Mutating a minibinder against a Rhodospirillales phosphoglycerate mutase

The starting design is a 64-residue minibinder with three helices, set against phosphoglycerate mutase from Rhodospirillales. Its first helix supplies most of the interface, while the second and third add mainly charged contacts.

Target sequence: MILVRHGQSEFNVHFAKTRQDPGIADPSLTDEGRRQAAQAAEVVRAFDIRHVMASPFTRALQTAEIIAGALKLPVEIEPLVHEHAAFVCDIGTPASELGKRWPGWRFDHLPERWWPEAEEEHEMLSRCERFRDRMATAEFYDHTVIVSHWGFIRGLTGLRVTNGAVVRVAKQGEAELLHPLEAALS

Starting design: MSRLEWVRRTLLQLVIMVEMEGFSEELIRKIKEKYEEAKKAKKEEEADKILEEARRLIEEEEAQ

The predicted pose of the binder on its target:
Amino acid sequence: MILVRHGQSEFNVHFAKTRQDPGIADPSLTDEGRRQAAQAAEVVRAFDIRHVMASPFTRALQTAEIIAGALKLPVEIEPLVHEHAAFVCDIGTPASELGKRWPGWRFDHLPERWWPEAEEEHEMLSRCERFRDRMATAEFYDHTVIVSHWGFIRGLTGLRVTNGAVVRVAKQGEAELLHPLEAALS
Amino acid sequence: MSRLEWVRRTLLQLVIMVEMEGFSEELIRKIKEKYEEAKKAKKEEEADKILEEARRLIEEEEAQ
């Protein structure tokens, strides 16, 4: 499977400066975040992608829209890959409202409130293992892109990745940073 | 949200921040310990002191 961390959002800009919760619920991508998503799309194009999954957070949906648009694929909404819930940015948009904002996308399998108020680390790690187990039998394991978040990708792979990063995870659990390679060397 | 709950949430955010910003493993361990202490705290004054100490530890490593 191929993991993509969403592009830079308004939360990331403020948090990088202050290291404090800026109080922005379900933030959108910045222009830089959109450029990062387009770069990630070019990287994943090499892998004969058959499926694109995304976290229901707006920043992940916007990243997935850019990637899936470039690949001419629909986006499947996967709540299991949501962020480690700790900040105001980890407050989601209710499923009914997502359905209005994203016409033609399917949210009817989500509860109205699909995000937790908060998560302990062990709860987030347990959710990572549930997703790993589900993907272990997936028909298109090596051809699936999953747009997710820093905490979830770290929980699955142990890797700390930047916005727009692309990570390949083998069925045996080996993880490889595909993009950006220069950030991986520094 | 109660003051106790706010302190616990703030410490969870600090745990994530120190991991994300690549602080030392020793500091990460100490901040995680402060978070566990805050979950057991029954009084707001006790919780506030735990948070103040966590912030002090972060500031000390940054001053290196």
């Amino acid at each position: 499977m191929i993991l993509v961390r969403h592009g830079q959002s308004e939360f990331n800009v403020h948090f990088a400066k202050t290291r404090q919760d800026p109080g922005i619920a379900d933030p959108s991508l910045t222009d830089e975040g959109r450029r990062q998503a387009a770069q990630a799309a070019e990287v994943v194009r090499a892998f004969d992608i058959r499926h694109v999954m995304a976290s229901p957070f707006t920043r992940a949906l916007q990243t997935a829209e850019i990637i899936a648009g470039a690949l001419k694929l629909p986006v499947e909404i996967e709540p299991l890959v949501h962020e480690h819930a700790a900040f105001v940015c980890d407050i989601g948009t209710p499923a009914s409202e997502l359905g209005k904002r994203w016409p033609g996308w399917r949210f009817d399998h989500l509860p109205e409130r699909w995000w937790p108020e908060a998560e302990e680390e062990h709860e987030m790690l347990s959710r990572c293992e549930r997703f790993r187990d589900r993907m272990a039998t997936a028909e298109f394991y090596d051809h699936t892109v999953i747009v997710s978040h820093w905490g979830f990708i770290r929980g699955l792979t142990g890797l700390r990745v930047t916005n727009g990063a692309v990570v390949r995870v083998a069925k045996q659990g080996e993880a490889e940073l595909l993009h950006p390679l220069e950030a991986a060397l520094s | 949200m109660s003051r106790l709950e706010w302190v616990r949430r703030t410490l969870l955010q600090l745990v994530i921040m120190v991991e994300m910003e690549g602080f030392s493993e020793e500091l990460i361990r100490k901040i995680k310990e402060k978070y566990e202490e805050a979950k057991k705290a029954k009084k707001e004054e006790e919780a506030d002191k735990i948070l103040e100490e966590a912030r002090r530890l972060i500031e000390e490593e940054e001053a290196q």

The binder's first helix lies across the target's H84, A86 and F87 loop and reaches its F15, W150 and R154. All structures and effects here are computed, from comparisons of modelled interfaces, and none is measured. Each round mutates the parent sequence, meaning the best design so far, and is judged against it.

1. Do K39N and E62R together make the binder bind the target better? Prediction: No, it binds worse. In the parent, K39 forms a salt bridge with the target's E120, and E62 forms one with its R19. Asparagine removes the first charge and arginine reverses the second. Either could be costly, but the variant cannot be placed reliably, so its contacts are unknown.

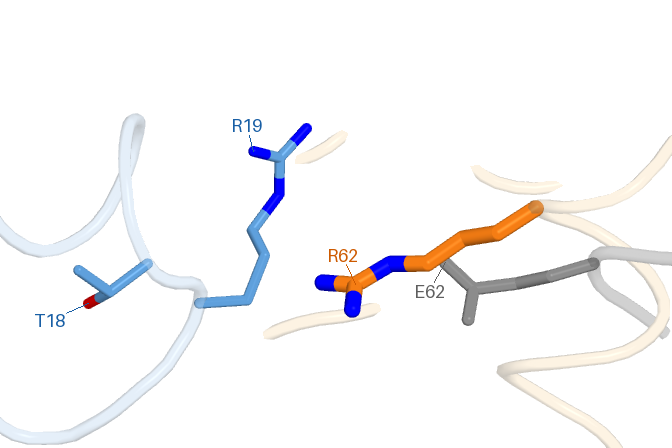
E62R near the target's T18 and R19, with the old side chain gray, the new one orange and target residues blue. The close-ups each come from a single predicted structure, whose polar contacts are dashed; the description keeps to bonds found in a majority of the models.

2. Would I16Y hurt how this binder sticks to the target? Prediction: Yes, it hurts. The binder's I16 rests against the target's H84 and F87, and with tyrosine the model finds no convincing arrangement. A long ring with a polar tip may fit poorly where a compact hydrophobic side chain sits.

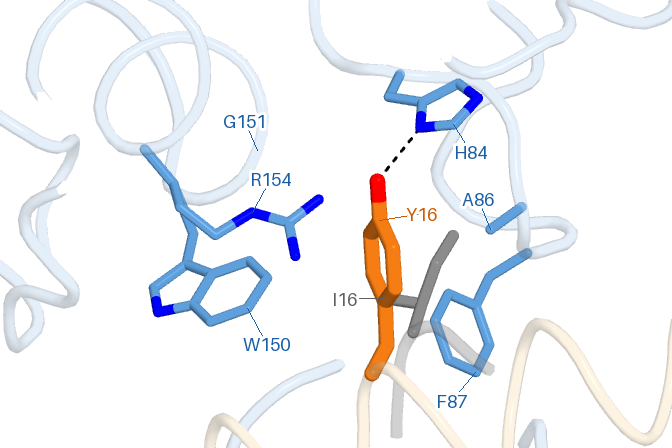
I16Y among the target's H84, A86, F87, W150, G151 and R154.

3. Is E21Q something I'd regret ordering, binding-wise? Prediction: Not really; binding is about unchanged. The binder's E21 gives up a salt bridge with the target's R19, and glutamine only grazes F15, A16 and R19. Elsewhere, the binder's Y35 loses the target's E120, while its E19 gains a bridge to R160. The original bridge seems dispensable, or its loss is offset. The parent sequence stays.

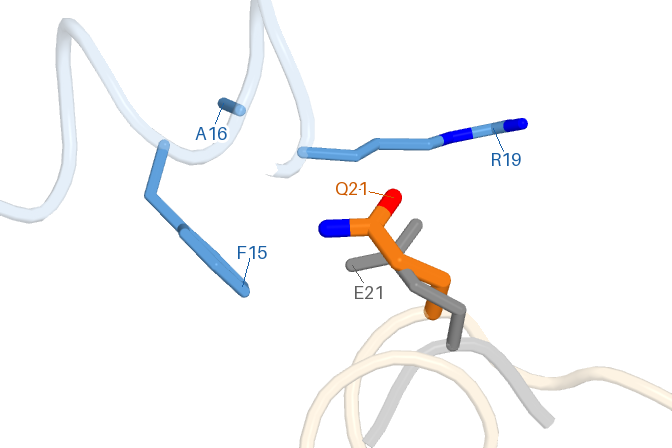
E21Q beside the target's F15, A16 and R19.

4. Are E5D and R55V together likely to make the binder stickier? Prediction: No, likely less sticky. Neither position holds a steady target contact before or after. Yet the binder's R9 loses the target's A86 and E117, and its I16 loses H84, although its E19 gains R160. Aspartate and valine both favor helices less than the residues they replace, so the effect may be indirect.

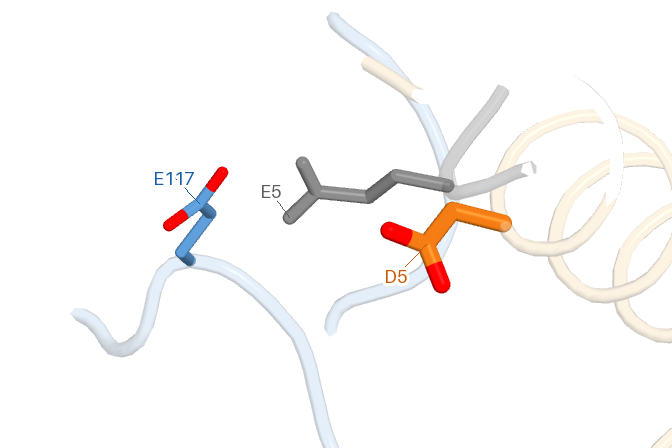
E5D with the target's E117.

5. Does M20Y make the binder bind the target better? Prediction: Yes, binding goes up. The binder's M20 lies against the target's F15 and W150. Tyrosine keeps W150 and reaches R5, both pressing against it and hydrogen bonding to it. That added reach may help in this background, though neighboring contacts also shift. M20Y joins the parent sequence.

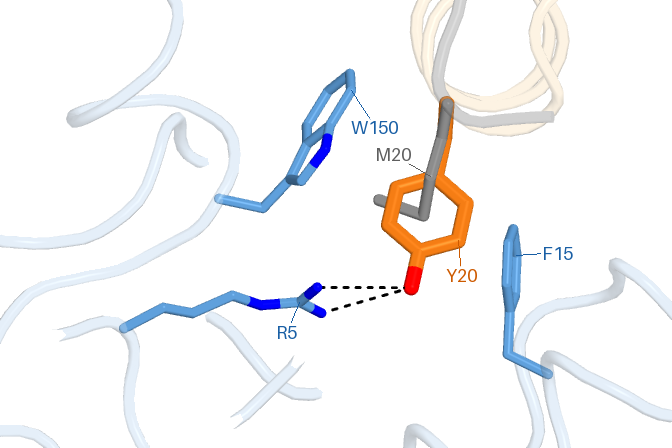
M20Y with the target's R5, F15 and W150.

6. Would E19S hurt how this binder sticks? Prediction: Yes, it hurts badly. The binder's E19 lies against the target's R154 and forms a salt bridge with it. Serine keeps only the backbone hydrogen bond to R160. Escaping the like charge of the target's E121 does not compensate, suggesting that this arginine-rich patch needs an acidic partner.

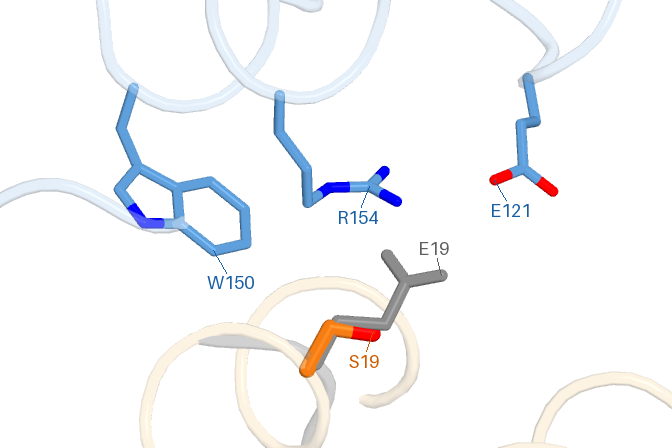
E19S near the target's E121, W150 and R154.

7. Is Y20D with E21D something I'd regret ordering? Prediction: Probably; binding gets much worse. The binder adopts a different pose. Its D20 forms a salt bridge with the target's R5 and a hydrogen bond to the N163 backbone, but tyrosine's packing on W150 is gone. Its D21 leaves the target's R19 and just brushes A16. Lost hydrophobic contact is a plausible cause, though the two mutations cannot be separated.

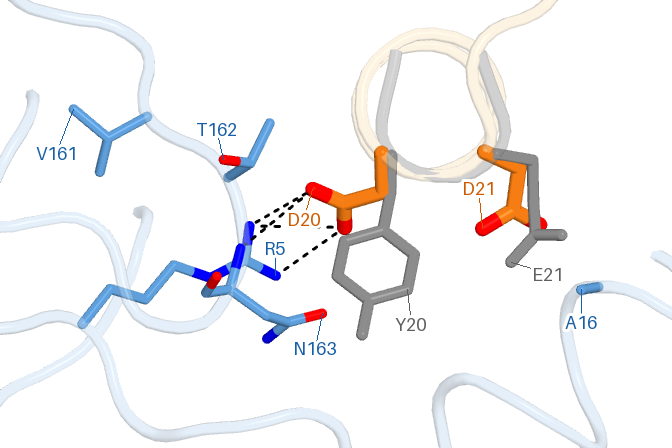
Y20D and E21D, with the designs overlaid, near the target's R5, A16, V161, T162 and N163.

8. Is E19D likely to make the binder stickier? Prediction: Yes, likely stickier. Aspartate keeps the salt bridge to the target's R154 and the backbone hydrogen bond to R160. It adds a bridge to R160, rests against W150 and no longer sits close to the target's E121. The shorter side chain seems to place the same charge more favorably. E19D is carried forward.

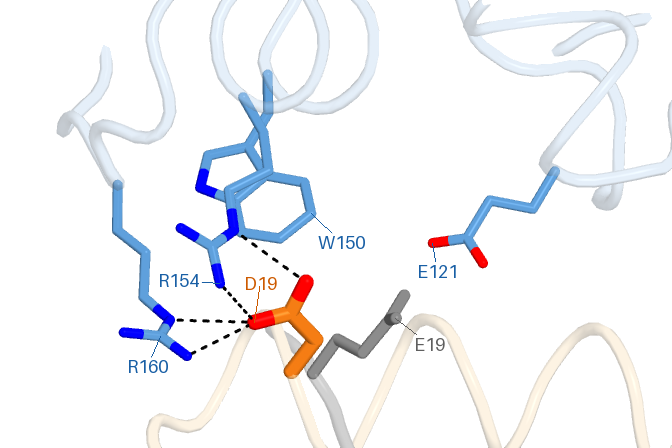
E19D among the target's E121, W150, R154 and R160.

9. Does F23W make the binder bind the target better? Prediction: No, it binds worse. F23, in the loop after the binder's first helix, lies against the target's R19, whereas tryptophan hardly reaches it. The larger ring may be unable to settle in the same place.

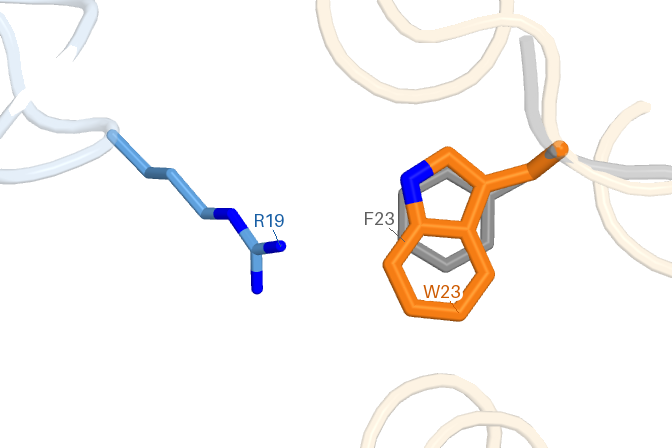
F23W beside the target's R19.

10. Would E25H hurt how this binder sticks? Prediction: No, likely no real effect. E25, on the binder's second helix, forms a salt bridge with the target's R160, and histidine makes no lasting contact. The binder's D19 already pairs with that arginine, which may make a second acid redundant. The parent keeps E25.

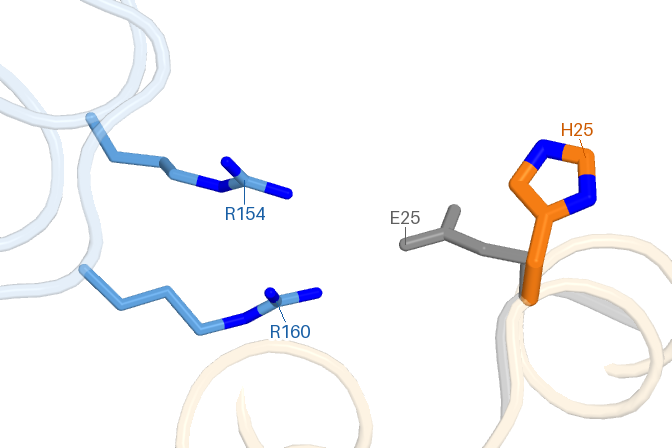
E25H near the target's R154 and R160.

11. Is Q13Y with D19V something I'd regret ordering? Prediction: Probably; binding gets much worse. The variant has no dependable placement on the target. In the parent, Q13 hydrogen bonds to the target's D21 and A86 backbone, while D19 bridges R154 and R160. Valine cannot form those bridges, echoing the serine result, but tyrosine's share of the damage is unknown.

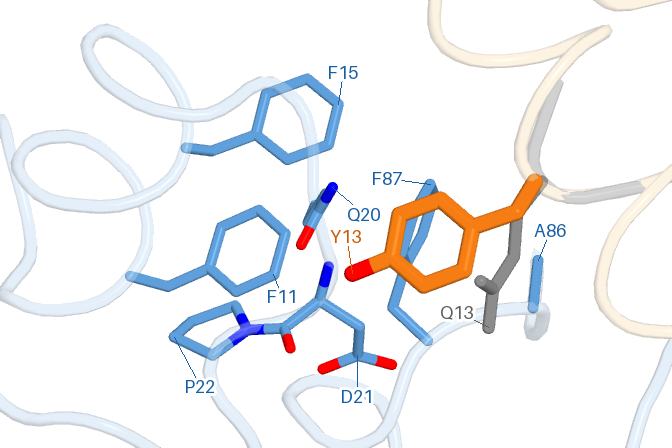
Q13Y, with the designs overlaid, near the target's F11, F15, Q20, D21, P22, A86 and F87.

12. Is the reversion Y20M likely to make the binder stickier? Prediction: No, likely unchanged. Methionine keeps the target's W150 but loses R5 and F15, while the binder's I16 gains contact with W150. Tyrosine's earlier advantage thus appears to depend on context: with D19 in place, either side chain serves. The parent retains Y20.

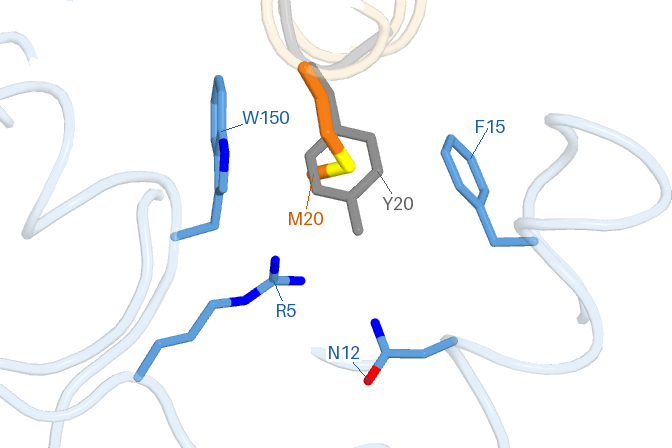
Y20M with the target's R5, N12, F15 and W150.

13. Does K30R make the binder bind the target better? Prediction: No, binding stays about the same. Neither side chain at this position on the binder's second helix holds a contact with the target, and the charge is preserved. The parent keeps K30.

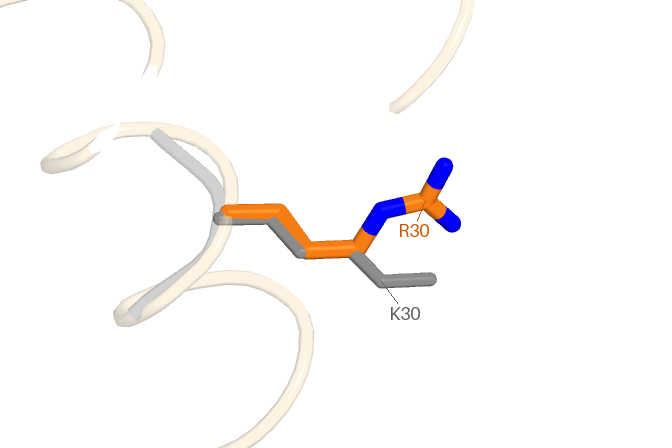
K30R, with no target residue near enough to be drawn.

14. Would R9P hurt how this binder sticks? Prediction: Yes, it hurts. The binder's R9 forms a salt bridge with the target's E117, and proline makes no stable contact. Proline also lacks the backbone hydrogen that a helix needs, so it may distort the main binding helix.

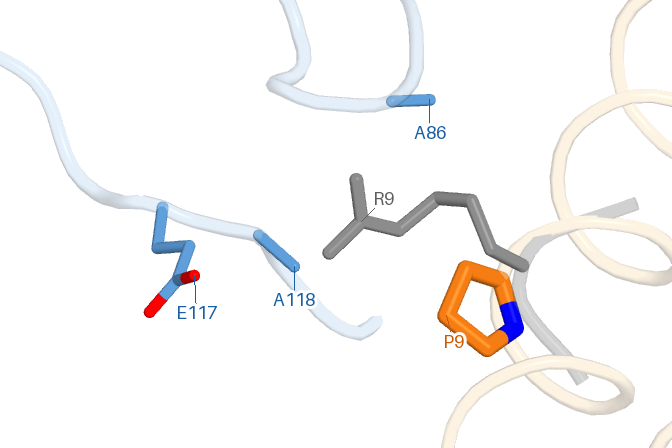
R9P near the target's A86, E117 and A118.

15. Is Q13R something I'd regret ordering? Prediction: Not really; binding is about unchanged. Arginine keeps glutamine's hydrogen bond to the target's A86 backbone and its packing on A86 and F87. The hydrogen bond to the target's D21 becomes a salt bridge. Both long hydrogen-bond donors seem able to do this job, and Q13 stays.

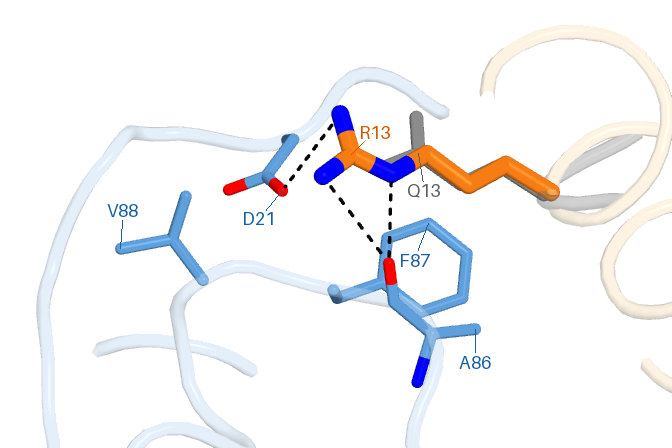
Q13R with the target's D21, A86, F87 and V88.

16. Are L12R and E21F together likely to make the binder stickier? Prediction: Yes, likely stickier. The binder's L12 rests on the target's A86, while arginine only skims A85, A86, A118 and E119. At binder position 21, phenylalanine trades the salt bridge with the target's R19 for packing against F15, A16 and R19. That broader contact could explain the gain, but neither mutation is tested alone. The binder's R9 also loses E117 and its Q13 loses packing on A86, so neither contact looks essential. Both mutations are kept.

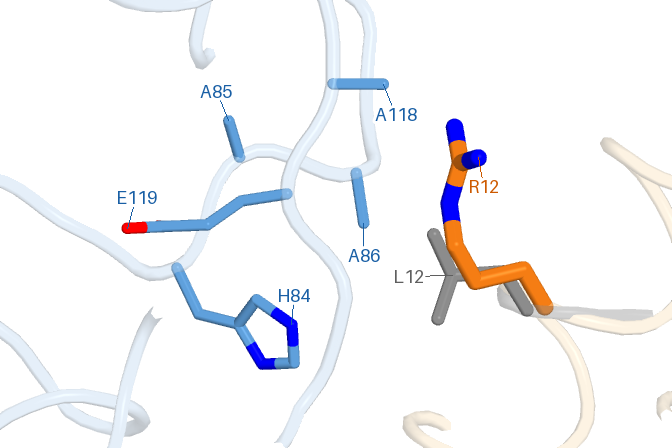
L12R near the target's H84, A85, A86, A118 and E119.

The best design overall carries L12R, E19D, M20Y and E21F. It has a confidently modelled interface and is predicted to bind far better than the start.

Final design: MSRLEWVRRTLRQLVIMVDYFGFSEELIRKIKEKYEEAKKAKKEEEADKILEEARRLIEEEEAQ

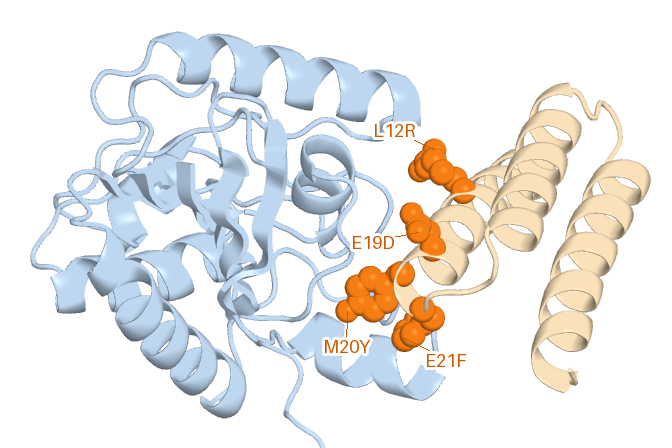
The whole final complex, with the target pale blue, the binder pale orange and side chains that differ from the start shown as orange spheres.

What does this target want from a binder? The predictions favor an intact first helix with an acid at position 19, preferably aspartate, facing the target's R154 and R160. Next to it, they favor tyrosine or methionine at 20 against W150. Position 16 suits a compact hydrophobic side chain against H84 and F87, and position 13 a long donor, glutamine or arginine, for the target's D21 and A86 backbone.

Around the target's F15, A16 and R19, the favored design has phenylalanine at binder positions 21 and 23, although F21 is supported only in combination with R12. It also retains K39 and E62 opposite the target's E120 and R19, since changing both is unfavorable.

The predictions argue against removing the charge at binder position 19, putting larger rings at 16 or 23, placing proline at 9, or using aspartate at both 20 and 21. Even mutations without direct contacts, such as E5D with R55V, can weaken predicted binding.